# Mutating a nanobody against a fibronectin type-III domain

The starting design was a nanobody whose CDR2, CDR3 and framework rested against strands and loops of its target, a subtilisin-like protease fibronectin type-III domain-containing protein from malvids. All structures and outcomes here were computational predictions, never laboratory measurements.

Target sequence: MGEFTCLPNAAIGGSELNYPSFAANFRGGVQNGRLEYKRTVTNVGSLTSSYAVQVEVSKGVSVIVKPKILSFSKLGQKLSYKVTIVGKSKRSSDSSFGSLTWVSEKYRVRSPIAITWQ

Starting nanobody, numbered sequentially along the chain: QVQLQESGGGLVQAGGSLRLSCAASERTLSRYDMGWFRQAPGREREFLAQIDWTGEEAYYAESVKDRTTISRDNAKNTVYLEMNNLNADDTGIYFCAAGRRDRPFIRSYVDYWGQGTQVTVSS

Structure prediction before any mutation:
Amino acid sequence: MGEFTCLPNAAIGGSELNYPSFAANFRGGVQNGRLEYKRTVTNVGSLTSSYAVQVEVSKGVSVIVKPKILSFSKLGQKLSYKVTIVGKSKRSSDSSFGSLTWVSEKYRVRSPIAITWQ
Amino acid sequence: QVQLQESGGGLVQAGGSLRLSCAASERTLSRYDMGWFRQAPGREREFLAQIDWTGEEAYYAESVKDRTTISRDNAKNTVYLEMNNLNADDTGIYFCAAGRRDRPFIRSYVDYWGQGTQVTVSS
Repeated sequence: MGEFTCLPNAAIGGSELNYPSFAANFRGGVQNGRLEYKRTVTNVGSLTSSYAVQVEVSKGVSVIVKPKILSFSKLGQKLSYKVTIVGKSKRSSDSSFGSLTWVSEKYRVRSPIAITWQ
Repeated sequence: QVQLQESGGGLVQAGGSLRLSCAASERTLSRYDMGWFRQAPGREREFLAQIDWTGEEAYYAESVKDRTTISRDNAKNTVYLEMNNLNADDTGIYFCAAGRRDRPFIRSYVDYWGQGTQVTVSS
């Protein structure tokens, strides 16, 4: 059990209008920051499906996702993943943007990532 | 350009185990995430397991994770799949797959496929 923010449950698959984001706020001018998030997703798409994660972030930011593959075997199945965001120390008022996308044959579910240093 | 050759398929009794090997034609495996997919008759090729390019992290389809192990030996340019407690639903063609590290490891993004090896589980 580590320290992390548990995010609201979300659906994966199908035609969804809302794509939950990740927001991290680090202290500017201090040591590197590290935050963890947990998200549970419910399969509302295909009966069976496999999603692989793709992350796009700026230099100086690392986003680690575990597991890197979510493999569903039935509708309504719930699986969880953890996101760890590590950012090198930056000055206050800096920000960085990226995305975390779960990709399957039929669906792409993109979650924006917003990182700020205060 | 990378050629992948599976071996180890054939007829297996229900409850038994299989061990598949996938040999690469060149020393290219260390640049790729490797994995296995299978295709049951009349169905689409489905993901079974992936192991990253270092061999340190492995991921499995939920339906098989409790009885399946993927491993790799980059010095031998070989990837292995072991699966225990086989049943009739495991019958199909098993394909070795190689994918670039910067792409999601899903069927349509696989860069190289093996020819496949047939596994048939008898009762």

In CDR2, binder Y59 lay against target P67, K68 and I69, and binder E57 formed a salt bridge with target K66. Binder F47 and Q50 also touched target I69, while framework E62 met target L79.

In CDR3, binder P104 packed against target A52, Q54 and V103, and binder I106 against target S104 and E105. Binder R107 and S108 hydrogen-bonded to target E105, and binder Y109 to target R108.

All mutations below were in the binder. Each candidate was built from, and compared with, the best design so far, called the working design.

## Candidate 1

Y59P + F105K + I106P was predicted to diminish binding sharply. No reliable pose emerged. Prolines replaced the side chains lying against target P67–I69 and S104–E105, and may also have distorted both binder loops. The starting design was kept.

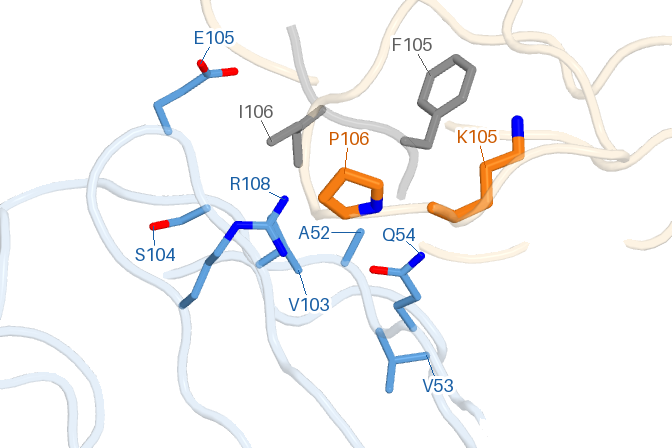
I106P and F105K overlaid on the earlier pose near target A52, S104 and E105, with old side chains gray, new ones orange and target residues blue. Dashes in these pictures mark polar contacts in a single prediction; the text counts only contacts that most of the models share.

## Candidate 2

Q50H + P104L + F105N gave a much poorer predicted binder. The complex could not be modelled with confidence. Leucine kept position 104 nonpolar beside target A52 and V103, but lacked the proline ring that perhaps held CDR3 in shape.

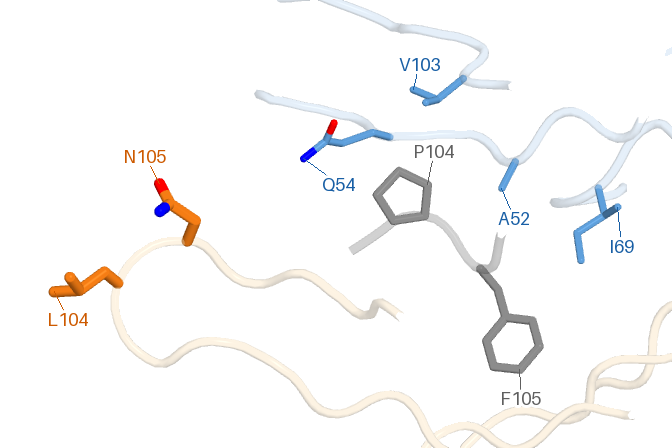
P104L and F105N overlaid on the earlier pose near target A52, Q54, I69 and V103.

## Candidate 3

E57F + Y59W + F105S was predicted to destabilize the complex severely, leaving its arrangement uncertain. Phenylalanine could not replace the salt bridge to target K66, and tryptophan may have crowded target P67–I69. Binder F105, which had only grazed target A52 and I69, also lost its ring.

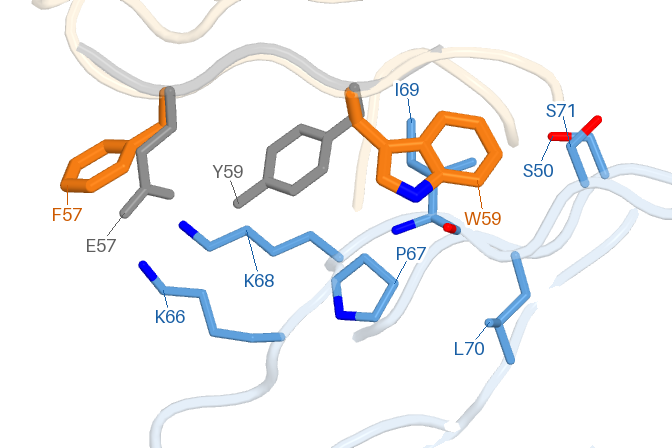
Y59W and E57F overlaid on the earlier pose near target K66–I69.

## Candidate 4

Y59D + D102N + R107K was predicted to boost binding greatly, and became the working design. Binder D59 gave up tyrosine's contact with target P67, still packed against target K68 and I69, and added a hydrogen bond to the backbone of K68.

Binder N102 merely brushed target Q54, as before, and binder K107 preserved the backbone hydrogen bond to target E105. The new bond from position 59 was the likeliest explanation, although the mutations were not tested separately.

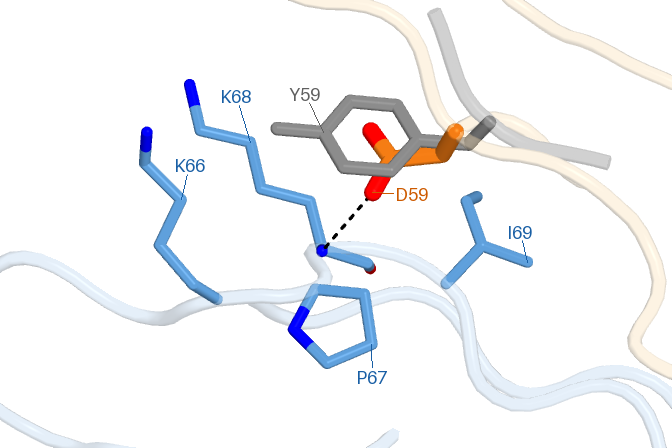
Y59D beside target K66–I69.

## Candidate 5

D59Y + F105W + K107R made a far poorer predicted binder, with no dependable pose. Tyrosine replaced the aspartate bonded to target K68. Since the starting design had docked with both Y59 and R107, the bulkier W105 may have contributed to the loss of the pose.

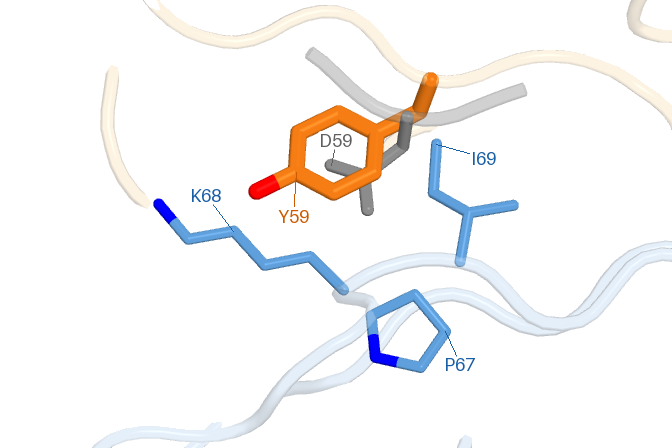
D59Y beside target P67, K68 and I69.

## Candidate 6

D59N + K107N + S108T was predicted to diminish binding. Binder N59 retained the bond to target K68's backbone, and binder E57 gained contact with that lysine, so the cost probably lay in CDR3. There, binder N107 and T108 both lost their backbone hydrogen bonds to target E105, although threonine kept another hydrogen bond to it. Binder Y109 also lost its bond to target R108.

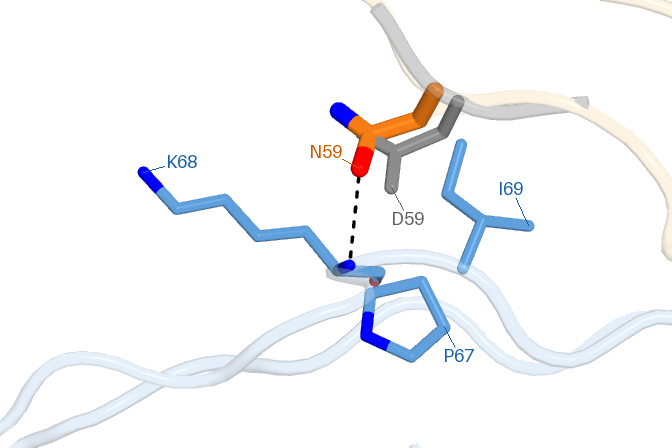
D59N beside target P67, K68 and I69.

## Candidate 7

R31N + D52E + D59Q yielded a better predicted binder, which became the working design. Binder D52 had made no lasting target contact, but glutamate, one carbon longer, formed a salt bridge with target K68. Binder Q59 maintained the bond to that lysine's backbone, while position 31 in CDR1 stayed out of contact.

Binder E57 now packed against target K68 and was salt-bridged to it, and binder E62 gained a backbone hydrogen bond to target S71. Surrounding the positive lysine with acidic side chains plausibly explained the gain.

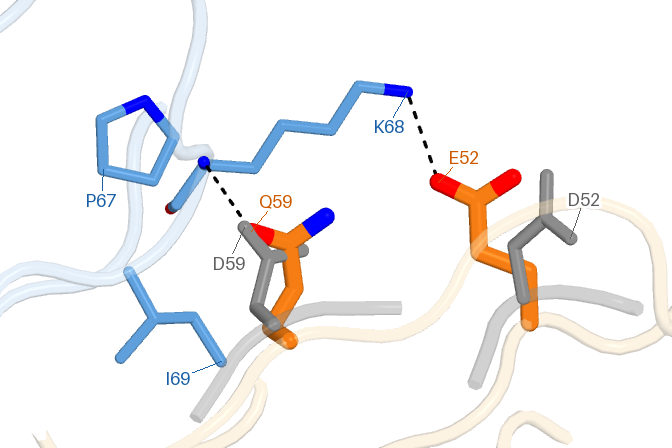
D59Q and D52E near target P67, K68 and I69.

## Candidate 8

With N102Q + P104K + F105Y, predicted binding was greatly diminished and no credible pose was found. A flexible, charged lysine probably suited target Q54 and V103 less well than compact proline. The other two positions had made only glancing contacts.

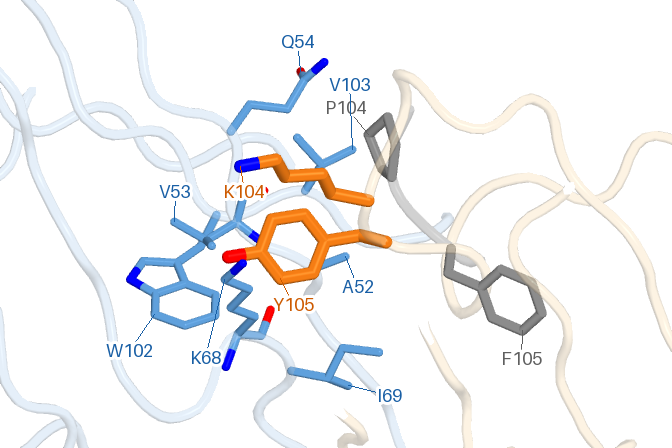
P104K and F105Y overlaid on the earlier pose near target A52, Q54, I69 and V103.

## Candidate 9

E57A + I106V + S108T was predicted to destabilize the complex greatly. The nanobody could not be placed reliably. Alanine removed a charge partner of target K68, while the two conservative CDR3 mutations may have disturbed the fit around target S104 and E105.

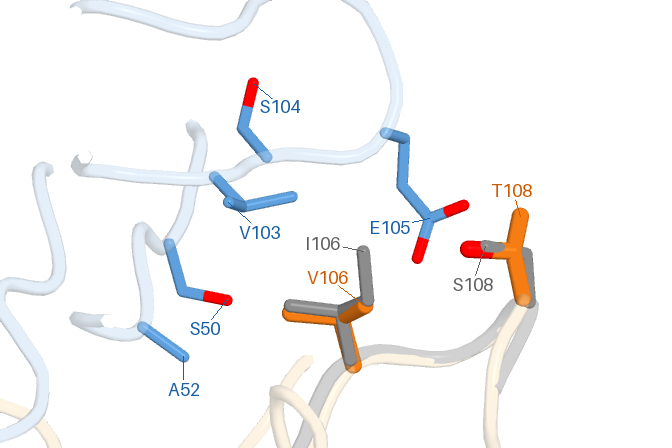
I106V and S108T overlaid on the earlier pose near target V103, S104 and E105.

## Candidate 10

A far poorer predicted binder came from E52D + P104R + Y109D, whose pose was unresolved. Position 52 reverted to the aspartate that had earlier failed to reach target K68. Arginine replaced the proline against target V103, and position 109, by now scarcely touching target R108, lost its aromatic ring.

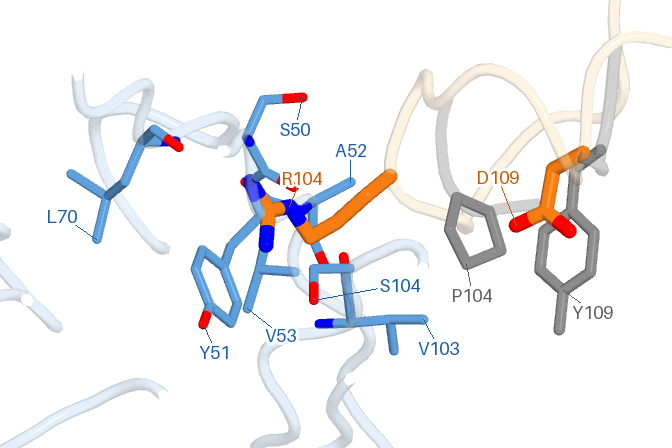
P104R and Y109D overlaid on the earlier pose near target A52, V103 and S104.

## Candidate 11

Q59Y + K107R + V110L was predicted to diminish binding substantially. Binder Y59 regained target P67 but lost the bond to target K68's backbone. Binder E57 parted from that lysine, and binder E62 lost its bond to target S71.

Binder R107 added a salt bridge with target E105, binder I106 gained packing on target S50–A52, and binder L110 made no lasting contact. The CDR3 gains apparently could not offset the losses around target K68.

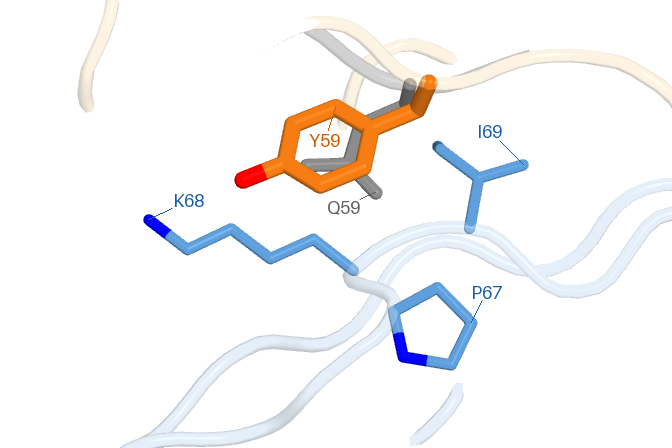
Q59Y beside target P67, K68 and I69.

## Candidate 12

P104Y + I106V + Y109P was predicted to destabilize the complex markedly, and produced no trustworthy pose. A large ring replaced the proline against target Q54 and V103, and the side chain against target S104 shrank. Moving proline from one CDR3 site to another may also have reshaped the loop.

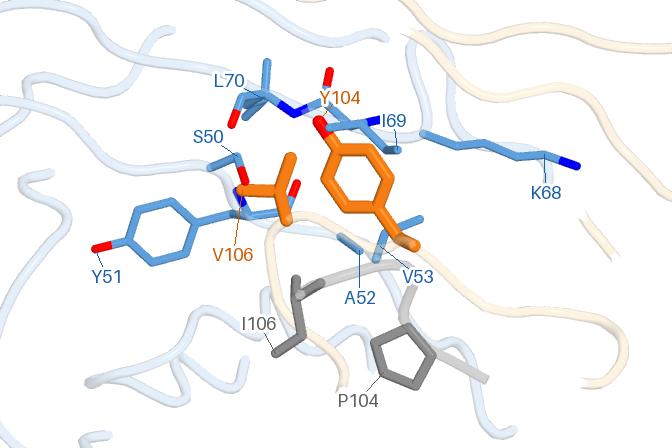
P104Y and I106V overlaid on the earlier pose near target S50–V53 and K68–L70.

## Candidate 13

Q59E + N102S + F105L proved a much poorer predicted binder, without a convincing pose. Glutamate matched glutamine in size, and an acid at position 59 had been tolerated beside target K68 before. A third acid near binder E52 and E57 might have been excessive, or the ring of binder F105 might have supported CDR3. The contacts could not settle this.

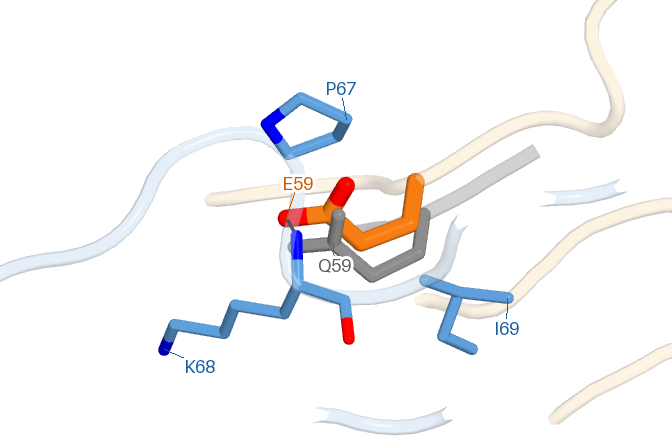
Q59E beside target P67, K68 and I69.

## Candidate 14

For E56R + Q59Y + K107P, the prediction was a strongly destabilized complex. Binder Y59 touched target P67 and K68 but lacked the hydrogen bond. It and binder Q50 both lost target I69, and binder E57 again left target K68.

Binder P107, having no backbone NH, packed against target E105 without the hydrogen bond. Position 56 remained out of contact, and binder I106 gained only packing on target V103.

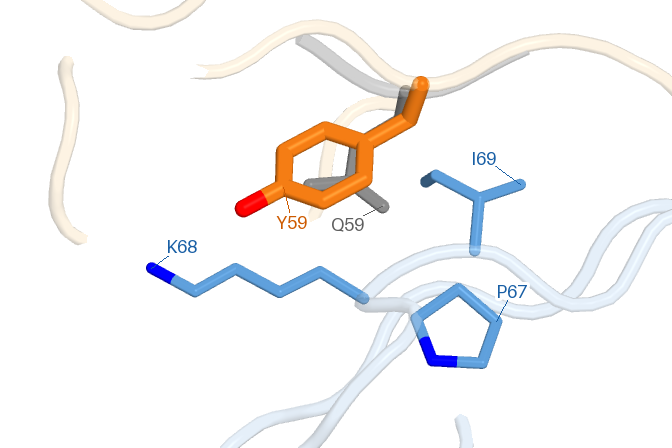
Q59Y next to target P67, K68 and I69.

## Candidate 15

E57S + I106S + Y109F was predicted to diminish binding steeply. No pose was well supported. The small, neutral serines could replace neither the salt bridge to target K68 nor, presumably, isoleucine's packing against target S104 and E105.

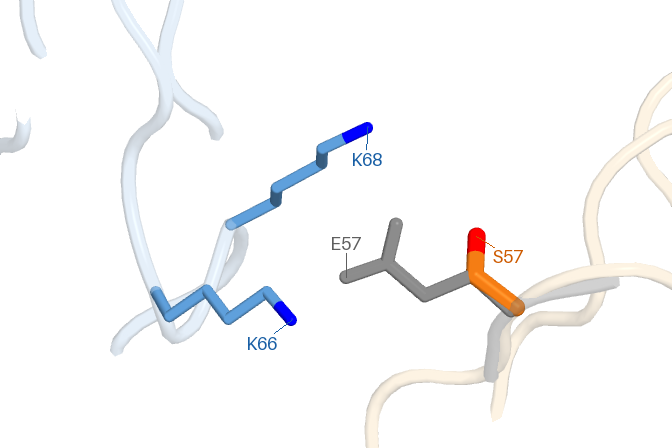
E57S overlaid on the earlier pose near target K66 and K68.

## Candidate 16

P104T + I106N + Y109E was a far poorer predicted binder, and its placement remained uncertain. Polar residues replaced both nonpolar side chains covering target V103–E105, probably weakening that patch. Any attraction between binder E109 and target R108 was apparently insufficient to compensate.

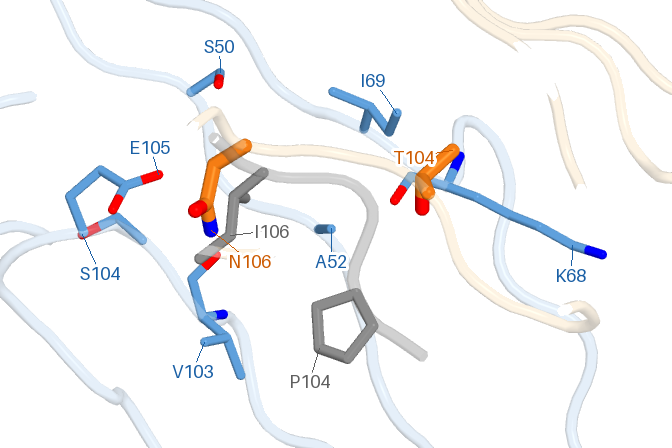
P104T and I106N overlaid on the earlier pose near target A52 and V103–E105.

## What the target wanted from a binder

Candidate 7 was the best overall. It carried R31N + D52E + Y59Q + D102N + R107K and was a much better predicted binder than the starting design, although its interface was modelled with only moderate confidence.

Final sequence: QVQLQESGGGLVQAGGSLRLSCAASERTLSNYDMGWFRQAPGREREFLAQIEWTGEEAQYAESVKDRTTISRDNAKNTVYLEMNNLNADDTGIYFCAAGRRNRPFIKSYVDYWGQGTQVTVSS

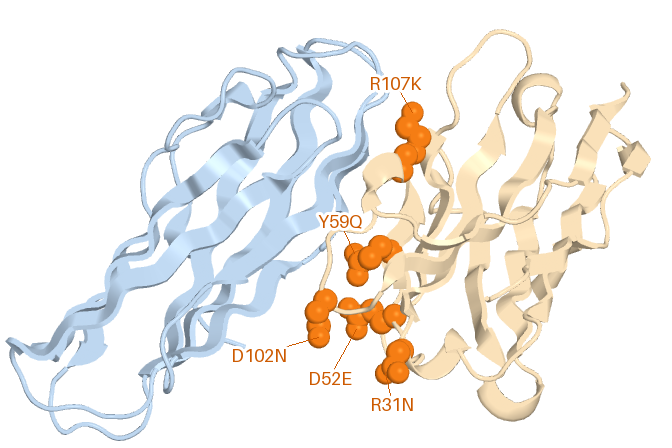
The final complex, with the target pale blue, the binder pale orange and side chains differing from the start as orange spheres.

Around target K68, the predictions favored glutamates at binder positions 52 and 57 to pair with the charge, and a modest polar side chain at 59 to bond with the backbone. Aspartate, asparagine and glutamine all made that bond, whereas tyrosine did not. Binder F47 and Q50 covered target I69, and binder E62 met target S71 and L79.

In CDR3, the predictions favored nonpolar P104 and I106 against target Q54 and V103–E105, with K107 and S108 preserving backbone hydrogen bonds to target E105.

They argued against aromatic residues at binder position 59, added prolines, and replacing binder E57, P104, I106, Y109 or F105, even though the last two hardly touched the target. Because every candidate combined mutations, these preferences were inferred from recurring patterns rather than isolated effects.